# Reading a nanobody interface on a yippee-like protein

The target is Protein yippee-like, from Otophysi: MADYRNCSVLQCMTCNTVLGDSLGICGEVQSLQSIICLKVTEDVKVDKKLEMSLNGQLAFSTYQVLHCAGCHGAVGLALHSTPEHLSALRNLFLLRKELMNCYMLRSGTCVKASKVNFKHRPVDKNIKELKQDLEAQLKQVKILEEMMEKLYTDSVSVV

The starting nanobody is: QVQLQESGGGLVQAGGSLRLSCAGSGRTSTIGLRAWFRQAPGKEREFVSSILIDDGDAVYRDSVKGRFTIARDNAANAVYLQMNSLKPEDTAVYYCAAQDAETFEFYWGQGTQVTVSS

Structure prediction before any mutation:
Amino acid sequence: MADYRNCSVLQCMTCNTVLGDSLGICGEVQSLQSIICLKVTEDVKVDKKLEMSLNGQLAFSTYQVLHCAGCHGAVGLALHSTPEHLSALRNLFLLRKELMNCYMLRSGTCVKASKVNFKHRPVDKNIKELKQDLEAQLKQVKILEEMMEKLYTDSVSVV
Amino acid sequence: QVQLQESGGGLVQAGGSLRLSCAGSGRTSTIGLRAWFRQAPGKEREFVSSILIDDGDAVYRDSVKGRFTIARDNAANAVYLQMNSLKPEDTAVYYCAAQDAETFEFYWGQGTQVTVSS
Repeated sequence: MADYRNCSVLQCMTCNTVLGDSLGICGEVQSLQSIICLKVTEDVKVDKKLEMSLNGQLAFSTYQVLHCAGCHGAVGLALHSTPEHLSALRNLFLLRKELMNCYMLRSGTCVKASKVNFKHRPVDKNIKELKQDLEAQLKQVKILEEMMEKLYTDSVSVV
Repeated sequence: QVQLQESGGGLVQAGGSLRLSCAGSGRTSTIGLRAWFRQAPGKEREFVSSILIDDGDAVYRDSVKGRFTIARDNAANAVYLQMNSLKPEDTAVYYCAAQDAETFEFYWGQGTQVTVSS
């Protein structure tokens, strides 16, 4: 089984459009047959329709379907609200492994993503840490934005 | 449980035209995409064209743009592929496909042979 660290890009199996790269991959969720991504390319189109699952592994979760721009095929889900046991997947992109090919750096060949191992560490723990780091960075950016607004308002007031 | 049936394949000379049809039946209410694929001997099945059921937006592989046109008839639960300016490279078994928007599963027809002679 190939290791995803040798994968440079994820491509739509239908039309070979690049949908993600190795820098955006966080792991996989085997029960959902999905690759977990922090980022996807601009050719992943997010359907505006918000849907809810009533059954299965995603029961009582809300999501938007992801489509490939090159063929319009549905390729995955963007999760929004979930039960607590899926909380680590909130606001992430899930690309279906069965619908992806991986371009492998060392061999220069494409392999089906279903034959690639994306599990290199516990997914729920790593995603939680990454989300916490991102949230901390966003808070700092927001503080800087507030300080810049205050400085602008103060300089305008002096006149 | 979607059943798809292709028709309209055959033998045609280079530069000629064919129109493929695909009738759908069964539970089609969650089908969001209809598509055509093809498979030449010794090659993998490849994407040809697709159409979104809701708005009729279509995409094509580059090698068939301008020559092939996909169309839908939602009342008849059918899709068509008009193939013009056919080349010997277009010789393949053509498969109709449908994708379920909820499960992501593809349903396939049995295929229809298209042979383009030089």

Residues are numbered sequentially along each chain, with no antibody scheme. The site combines target loops bearing Thr14, Cys71, His72, Ala74 and Leu99 with strand residues Gly76, Leu77 and Arg96. The nanobody's CDR1 and CDR2 gather around target His72, its framework meets target Thr14, and its CDR3 reaches across the strands.

Nothing here was measured: all structures and effects on binding are computed predictions. At each step, a script makes one or more substitutions in the template, the best design so far.

## CDR3 and the target backbone

Binder Gln99 rests against target Ala74 and hydrogen-bonds to its backbone. What does Gln99→Val do?

It comes out far behind in the prediction, and the template stays. The variant cannot be placed reliably on the target. Valine's side chain is shorter and cannot form hydrogen bonds, so it may remove an anchor.

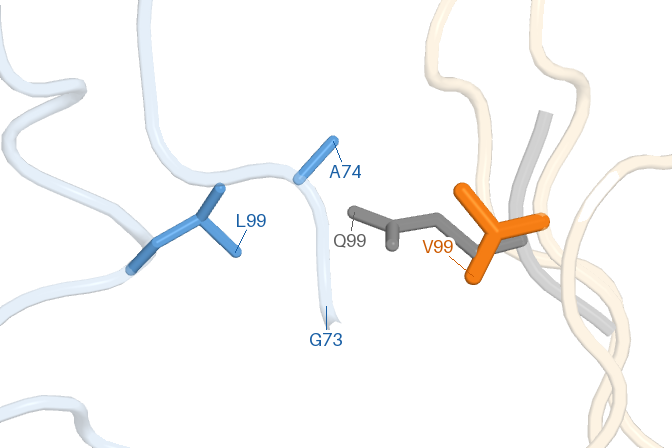
Gln99→Val is overlaid on the template's pose, with the old side chain gray, the new one orange, and target Gly73, Ala74 and Leu99 blue. Dashes in these pictures mark polar contacts in a single prediction; only those that persist from model to model count as bonds in the text.

## Around target His72

In CDR1, binder Leu33 lies against target His72. How does the smaller side chain of Leu33→Val fare?

The calculation strongly favors it, and it becomes the template. Val33 still meets the histidine, binder Ser50 now touches and hydrogen-bonds to it, and binder Asp54 gains a salt bridge with target Lys49. Trimming the side chain plausibly lets CDR2 settle closer.

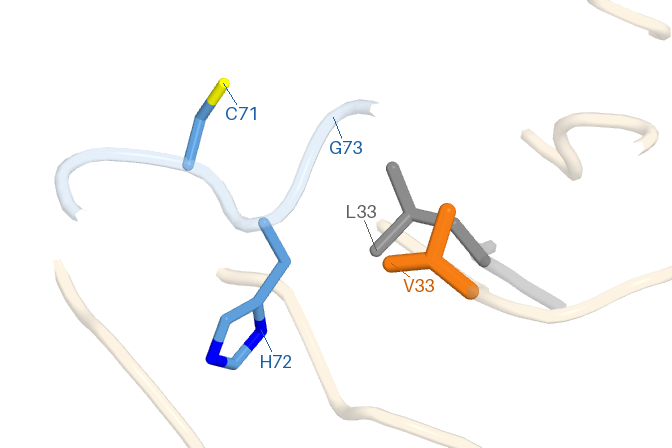
Leu33→Val is shown with target Cys71, His72 and Gly73.

Binder Val59, in CDR2, contacts target Cys71 and His72. What happens when Val59→Phe puts a ring there?

The design ranks far lower and is dropped. No dependable binding arrangement emerges, so there are no contacts to explain the result. The ring may be hard to accommodate among this template's side chains.

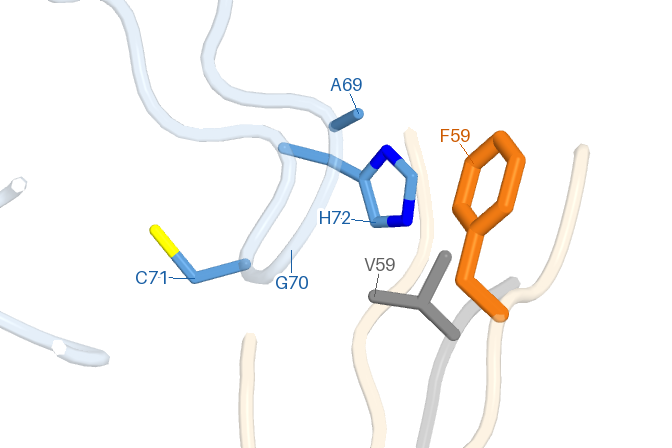
Val59→Phe appears beside target Ala69, Gly70, Cys71 and His72.

And Val59→Trp, at the same contact with target Cys71 and His72?

This too is strongly disfavored by the calculation, and its placement is uncertain. Bulk may again be a difficulty in these surroundings. The template keeps Val59.

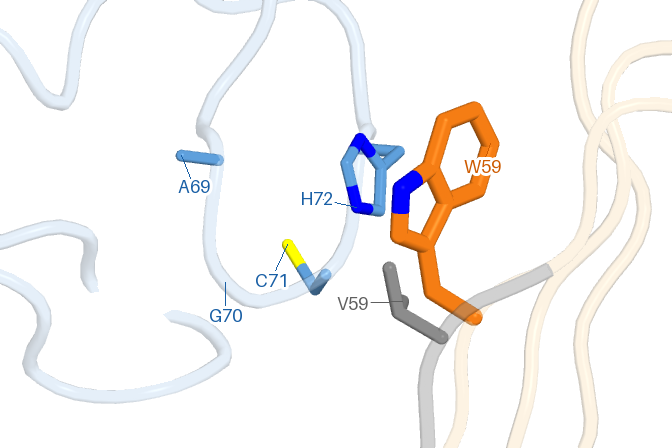
Val59→Trp appears beside target Ala69, Gly70, Cys71 and His72.

## The strand surface

Binder Phe104, in CDR3, covers target Ala74, Gly76, Leu77, Arg96 and Leu99. How does Phe104→Trp compare?

It is predicted to be very damaging and is not kept. Tryptophan adds target Val65 and Val75 to the old contacts, and binder Gln99 reaches target Gly73. However, binder Ser50 no longer nestles against target His72, and the salt bridge to target Lys49 disappears. In this template, a local gain may cost fit elsewhere.

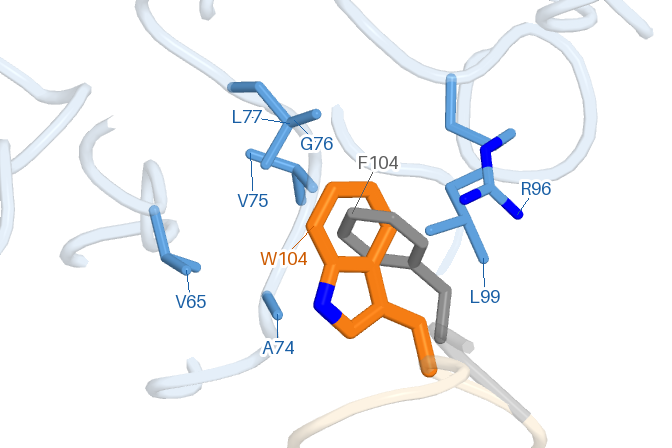
Phe104→Trp is shown with target Val65, Ala74 through Leu77, Arg96 and Leu99.

The next step combines Asp54→Gly, Ala58→Phe, Gln99→Asp and Phe104→Leu. In turn, the old residues pair with target Lys49, graze target His72, bond to the target Ala74 backbone and cover the strands. What is the net effect?

The variant falls far behind, has no trustworthy modelled placement, and is discarded. Removing a charge, an amide and a ring together may strip away too much, but no single substitution can be blamed.

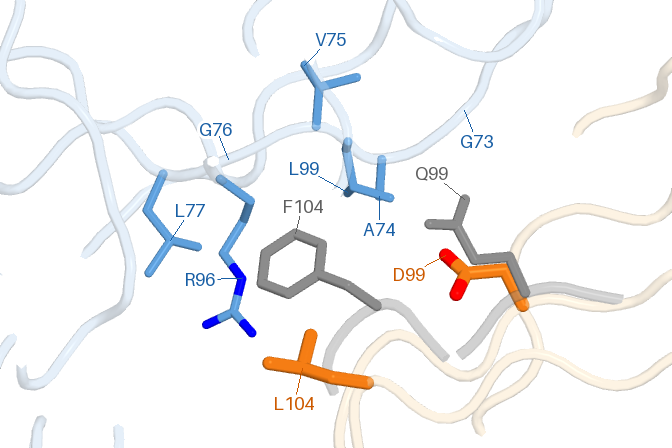
Phe104→Leu and Gln99→Asp are overlaid on the template's pose, near target Gly73 through Leu77, Arg96 and Leu99.

## From target His72 to Thr14

Binder Leu52, in CDR2, leans on target His72. What comes of adding a charge with Leu52→Arg?

It ranks lower, leaving the template unchanged. Arg52 keeps the histidine contact and forms a salt bridge with target Asp47, while binder Asp57 gains a backbone hydrogen bond with target His72. But binder Ser50 loses its hold on that histidine, and binder Asp54 parts from target Lys49. The losses seem to outweigh the gains.

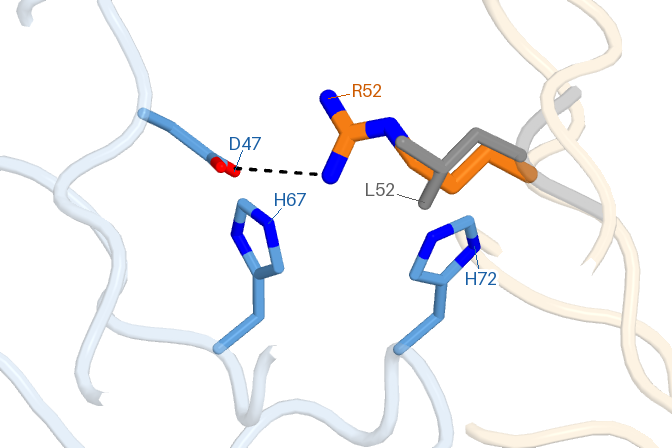
Leu52→Arg is drawn with target Asp47, His67 and His72.

Now Val33→Leu, Leu52→Arg, Phe104→Trp and Phe106→Trp arrive together. Binder Val33 and Leu52 touch target His72, binder Phe104 covers the strands, and its CDR3 neighbor Phe106 only brushes target Thr14 and Leu99. Where does this combination land?

It comes out ahead in the prediction, and all four substitutions enter the template. Binder Leu33 and Arg52 both meet target His72, binder Trp104 adds target Val75, and binder Trp106 lies against target Thr14 and hydrogen-bonds to it. Binder Phe47 trades target Thr14 for Gly70, while binder Ser50 loosens from target His72.

The indole NH at position 106 offers a donor that phenylalanine lacks, which may help, although no variant isolates it. Notice that Arg52 and Trp104 were each disfavored alone: the effects of substitutions depend on their company.

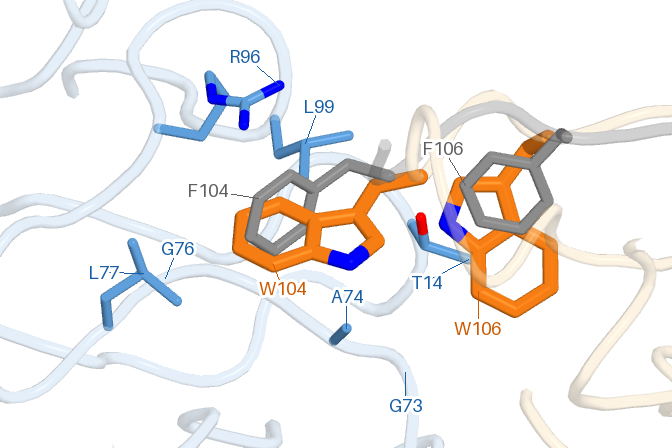
Phe104→Trp and Phe106→Trp are shown with target Thr14, Gly73, Ala74, Gly76, Leu77, Arg96 and Leu99.

## Along the target loop from Cys71 to Ala74

The restored binder Leu33 sits against target His72. How is Leu33→Thr received?

The calculation disfavors it, so leucine stays. Thr33 makes only glancing contact with the histidine, although binder Trp106 gains target Gly73. Threonine resembles valine in shape but carries a hydroxyl, which suggests that this position prefers a nonpolar side chain.

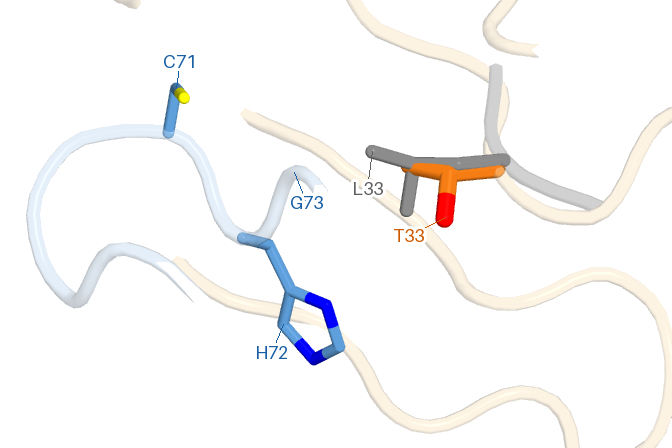
Leu33→Thr is shown with target Cys71, His72 and Gly73.

Binder Ser50, in CDR2, now only skims target Cys71 and His72. What follows from Ser50→Glu?

The design ranks far lower and is set aside. Glu50 presses against target His72, but binder Leu33 loses that residue and binder Phe47 loses target Gly70. The longer, charged side chain may push the target loop away from its other partners.

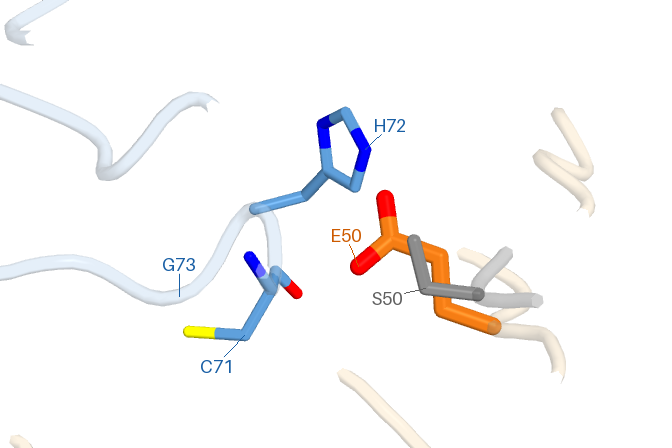
Ser50→Glu is drawn with target Cys71, His72 and Gly73.

Consider Ser50→Ala, Gln99→Arg, Thr103→Pro and Trp104→Tyr together. The serine lightly touches target Cys71 and His72, the glutamine holds target Gly73 and Ala74, the threonine grazes target Arg96 and Glu98, and the tryptophan spans the strands. How does the set fare?

It is predicted to be severely damaging, yields no reliable complex, and is not carried forward. Losing the glutamine's hydrogen bond or constraining CDR3 with proline could contribute, but the causes cannot be separated.

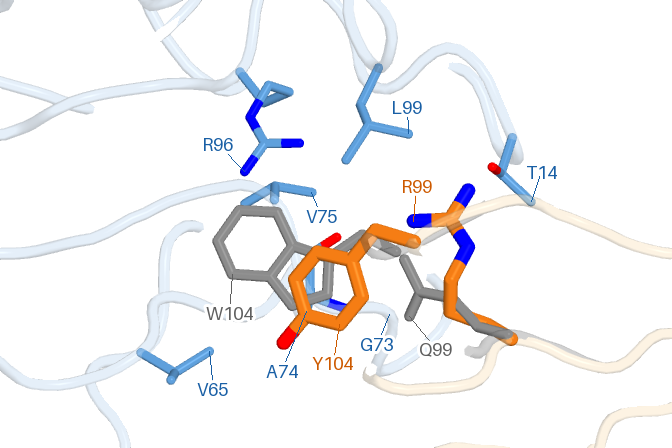
Trp104→Tyr and Gln99→Arg are overlaid on the template's pose, near target Thr14, Val65, Gly73 through Val75, Arg96 and Leu99.

Return to binder Ser50 and its light contact with target Cys71 and His72. What about the nonpolar Ser50→Leu?

Leucine comes out far behind, and serine remains. Leu50 meets target His72, and binder Arg52 bonds to that residue's backbone. As with glutamate, binder Leu33 and Phe47 lose target His72 and Gly70, respectively. The shared pattern points to size more than charge.

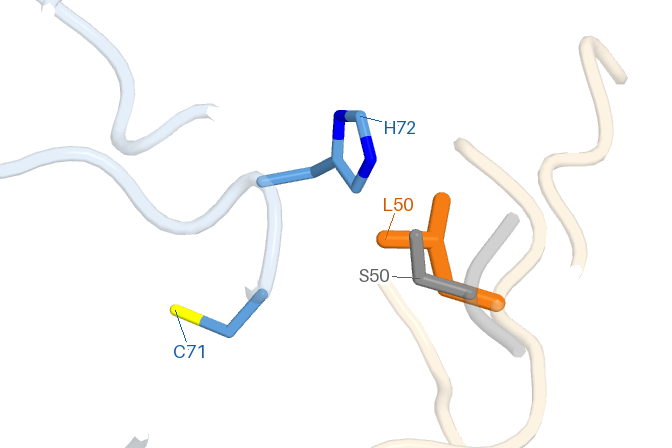
Ser50→Leu is drawn with target Cys71 and His72.

Another step joins Leu33→Ile and Arg52→Leu, both at target His72, with Gln99→Ser at target Gly73 and Ala74 and Trp104→Phe on the strands. Which way does the prediction move?

The design ranks far lower, and the template holds. Binder Ile33, Leu52 and Phe104 preserve their predecessors' contacts, and binder Ser50 and Asp57 gain hydrogen bonds to target His72. Binder Ser99, however, scarcely reaches its partners and loses the backbone bond, while binder Trp106 no longer lies snugly on target Thr14. Serine may be too short for position 99, though it is not tested alone.

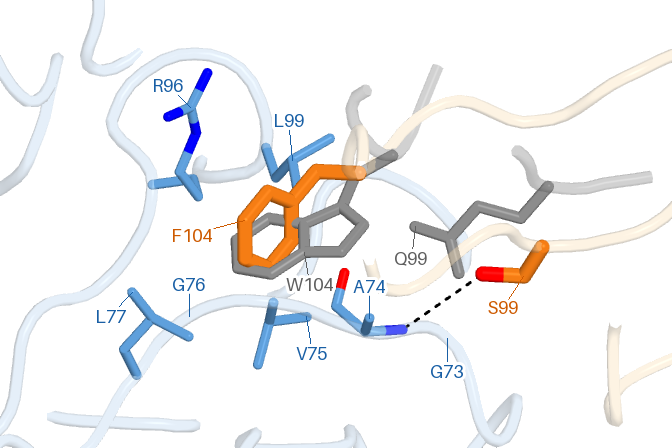
Trp104→Phe and Gln99→Ser are shown with target Gly73 through Leu77, Arg96 and Leu99.

Binder Leu33, Arg52 and Asp57 all touch target His72, while binder Gln99 bonds to target Ala74. What do Leu33→Gln, Arg52→Tyr, Asp57→Leu and Gln99→Phe do together?

They are strongly disfavored by the calculation, and none is kept. With no credible placement, contacts cannot explain why, although this set again removes the amide at position 99.

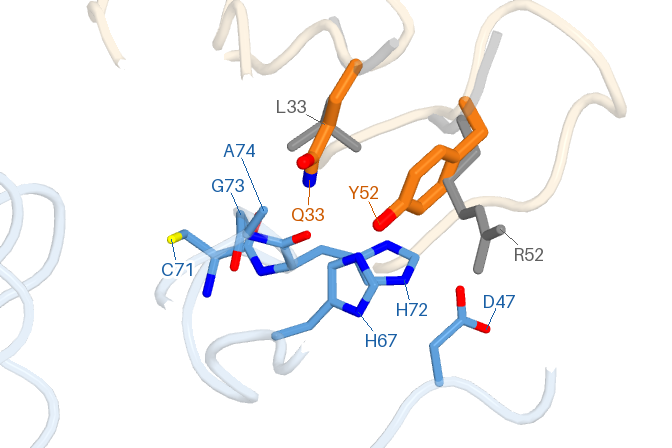
Arg52→Tyr and Leu33→Gln are overlaid on the template's pose, near target Asp47, His67 and Cys71 through Ala74.

Ser50→Ile puts a branched side chain where serine skims target Cys71 and His72. How does it rank?

It ranks far below the template, which stays, and the model finds no convincing way to seat it. This fits the inference that binder position 50 has little spare room.

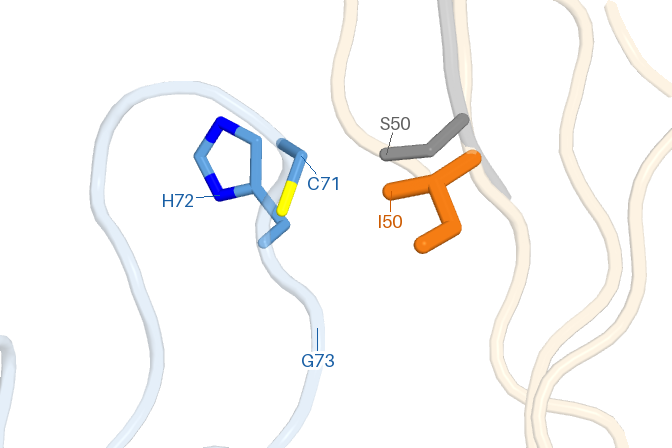
Ser50→Ile is drawn with target Cys71, His72 and Gly73.

In the current template, binder Val59 rests on target His72. What does Val59→Phe do here?

It is predicted to be advantageous and joins the template. Phe59 keeps the histidine contact, while binder Leu33 loses its own. An aromatic ring can pair well with histidine, yet this same substitution ranked far lower earlier. The intervening changes at binder positions 33, 52, 104 and 106 presumably alter how the ring fits, though the contacts do not show how.

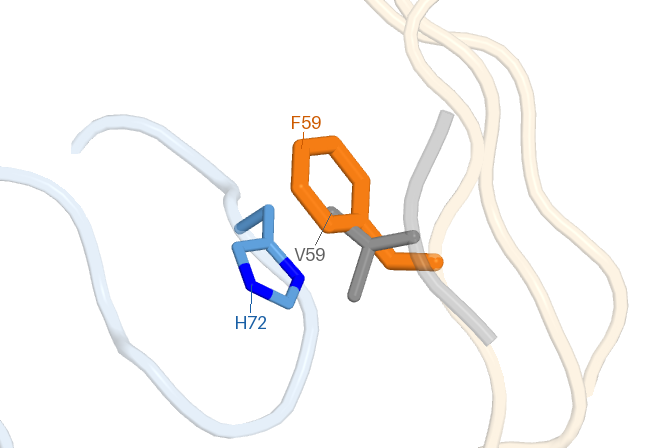
Val59→Phe is shown with target His72.

## The whole interface

This last template is the best design overall and ranks far higher than the start: QVQLQESGGGLVQAGGSLRLSCAGSGRTSTIGLRAWFRQAPGKEREFVSSIRIDDGDAFYRDSVKGRFTIARDNAANAVYLQMNSLKPEDTAVYYCAAQDAETWEWYWGQGTQVTVSS

It carries Leu52→Arg, Val59→Phe, Phe104→Trp and Phe106→Trp, with position 33 back at leucine. Its interface is predicted with confidence.

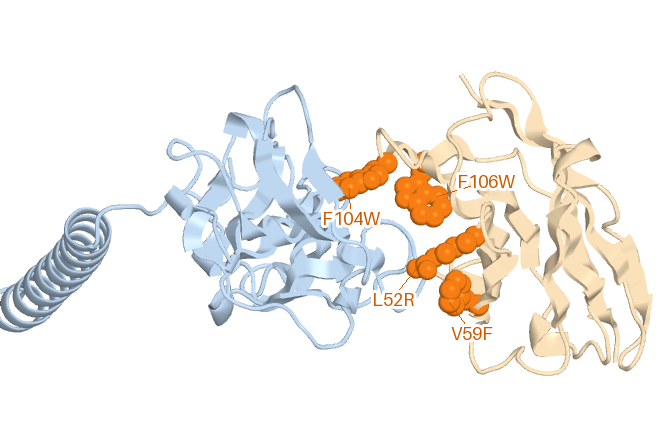
The final complex shows the target in pale blue and the binder in pale orange, with side chains that differ from the start as orange spheres.

The predictions favor a binder that combines aromatic surfaces with hydrogen bonds to the target's backbone. In CDR3, that means glutamine at 99 to reach the backbone of target Ala74, a large aromatic at 104 across the strands, and, in the best combination, tryptophan at 106 against target Thr14. In CDR2, it means a small serine at 50, bonded to the backbone of target Cys71, and, where the other residues permit, phenylalanine at 59 against target His72. Binder position 33 appears to prefer a nonpolar side chain.

The framework completes the modelled interface. Its Phe37 and Trp108 lie against target Thr14, its Phe47 covers target Gly70 and Cys71, and its Glu44 and Arg45 hydrogen-bond to target Asn16 and the target Thr14 backbone, respectively.

The calculations argue against enlarging binder Ser50 or replacing binder Gln99, since every variant that does either falls far behind. They also discourage judging a substitution by its own new contacts: binder Arg52, Phe59 and Trp104 each rank lower in one setting, yet all belong to the most favored design.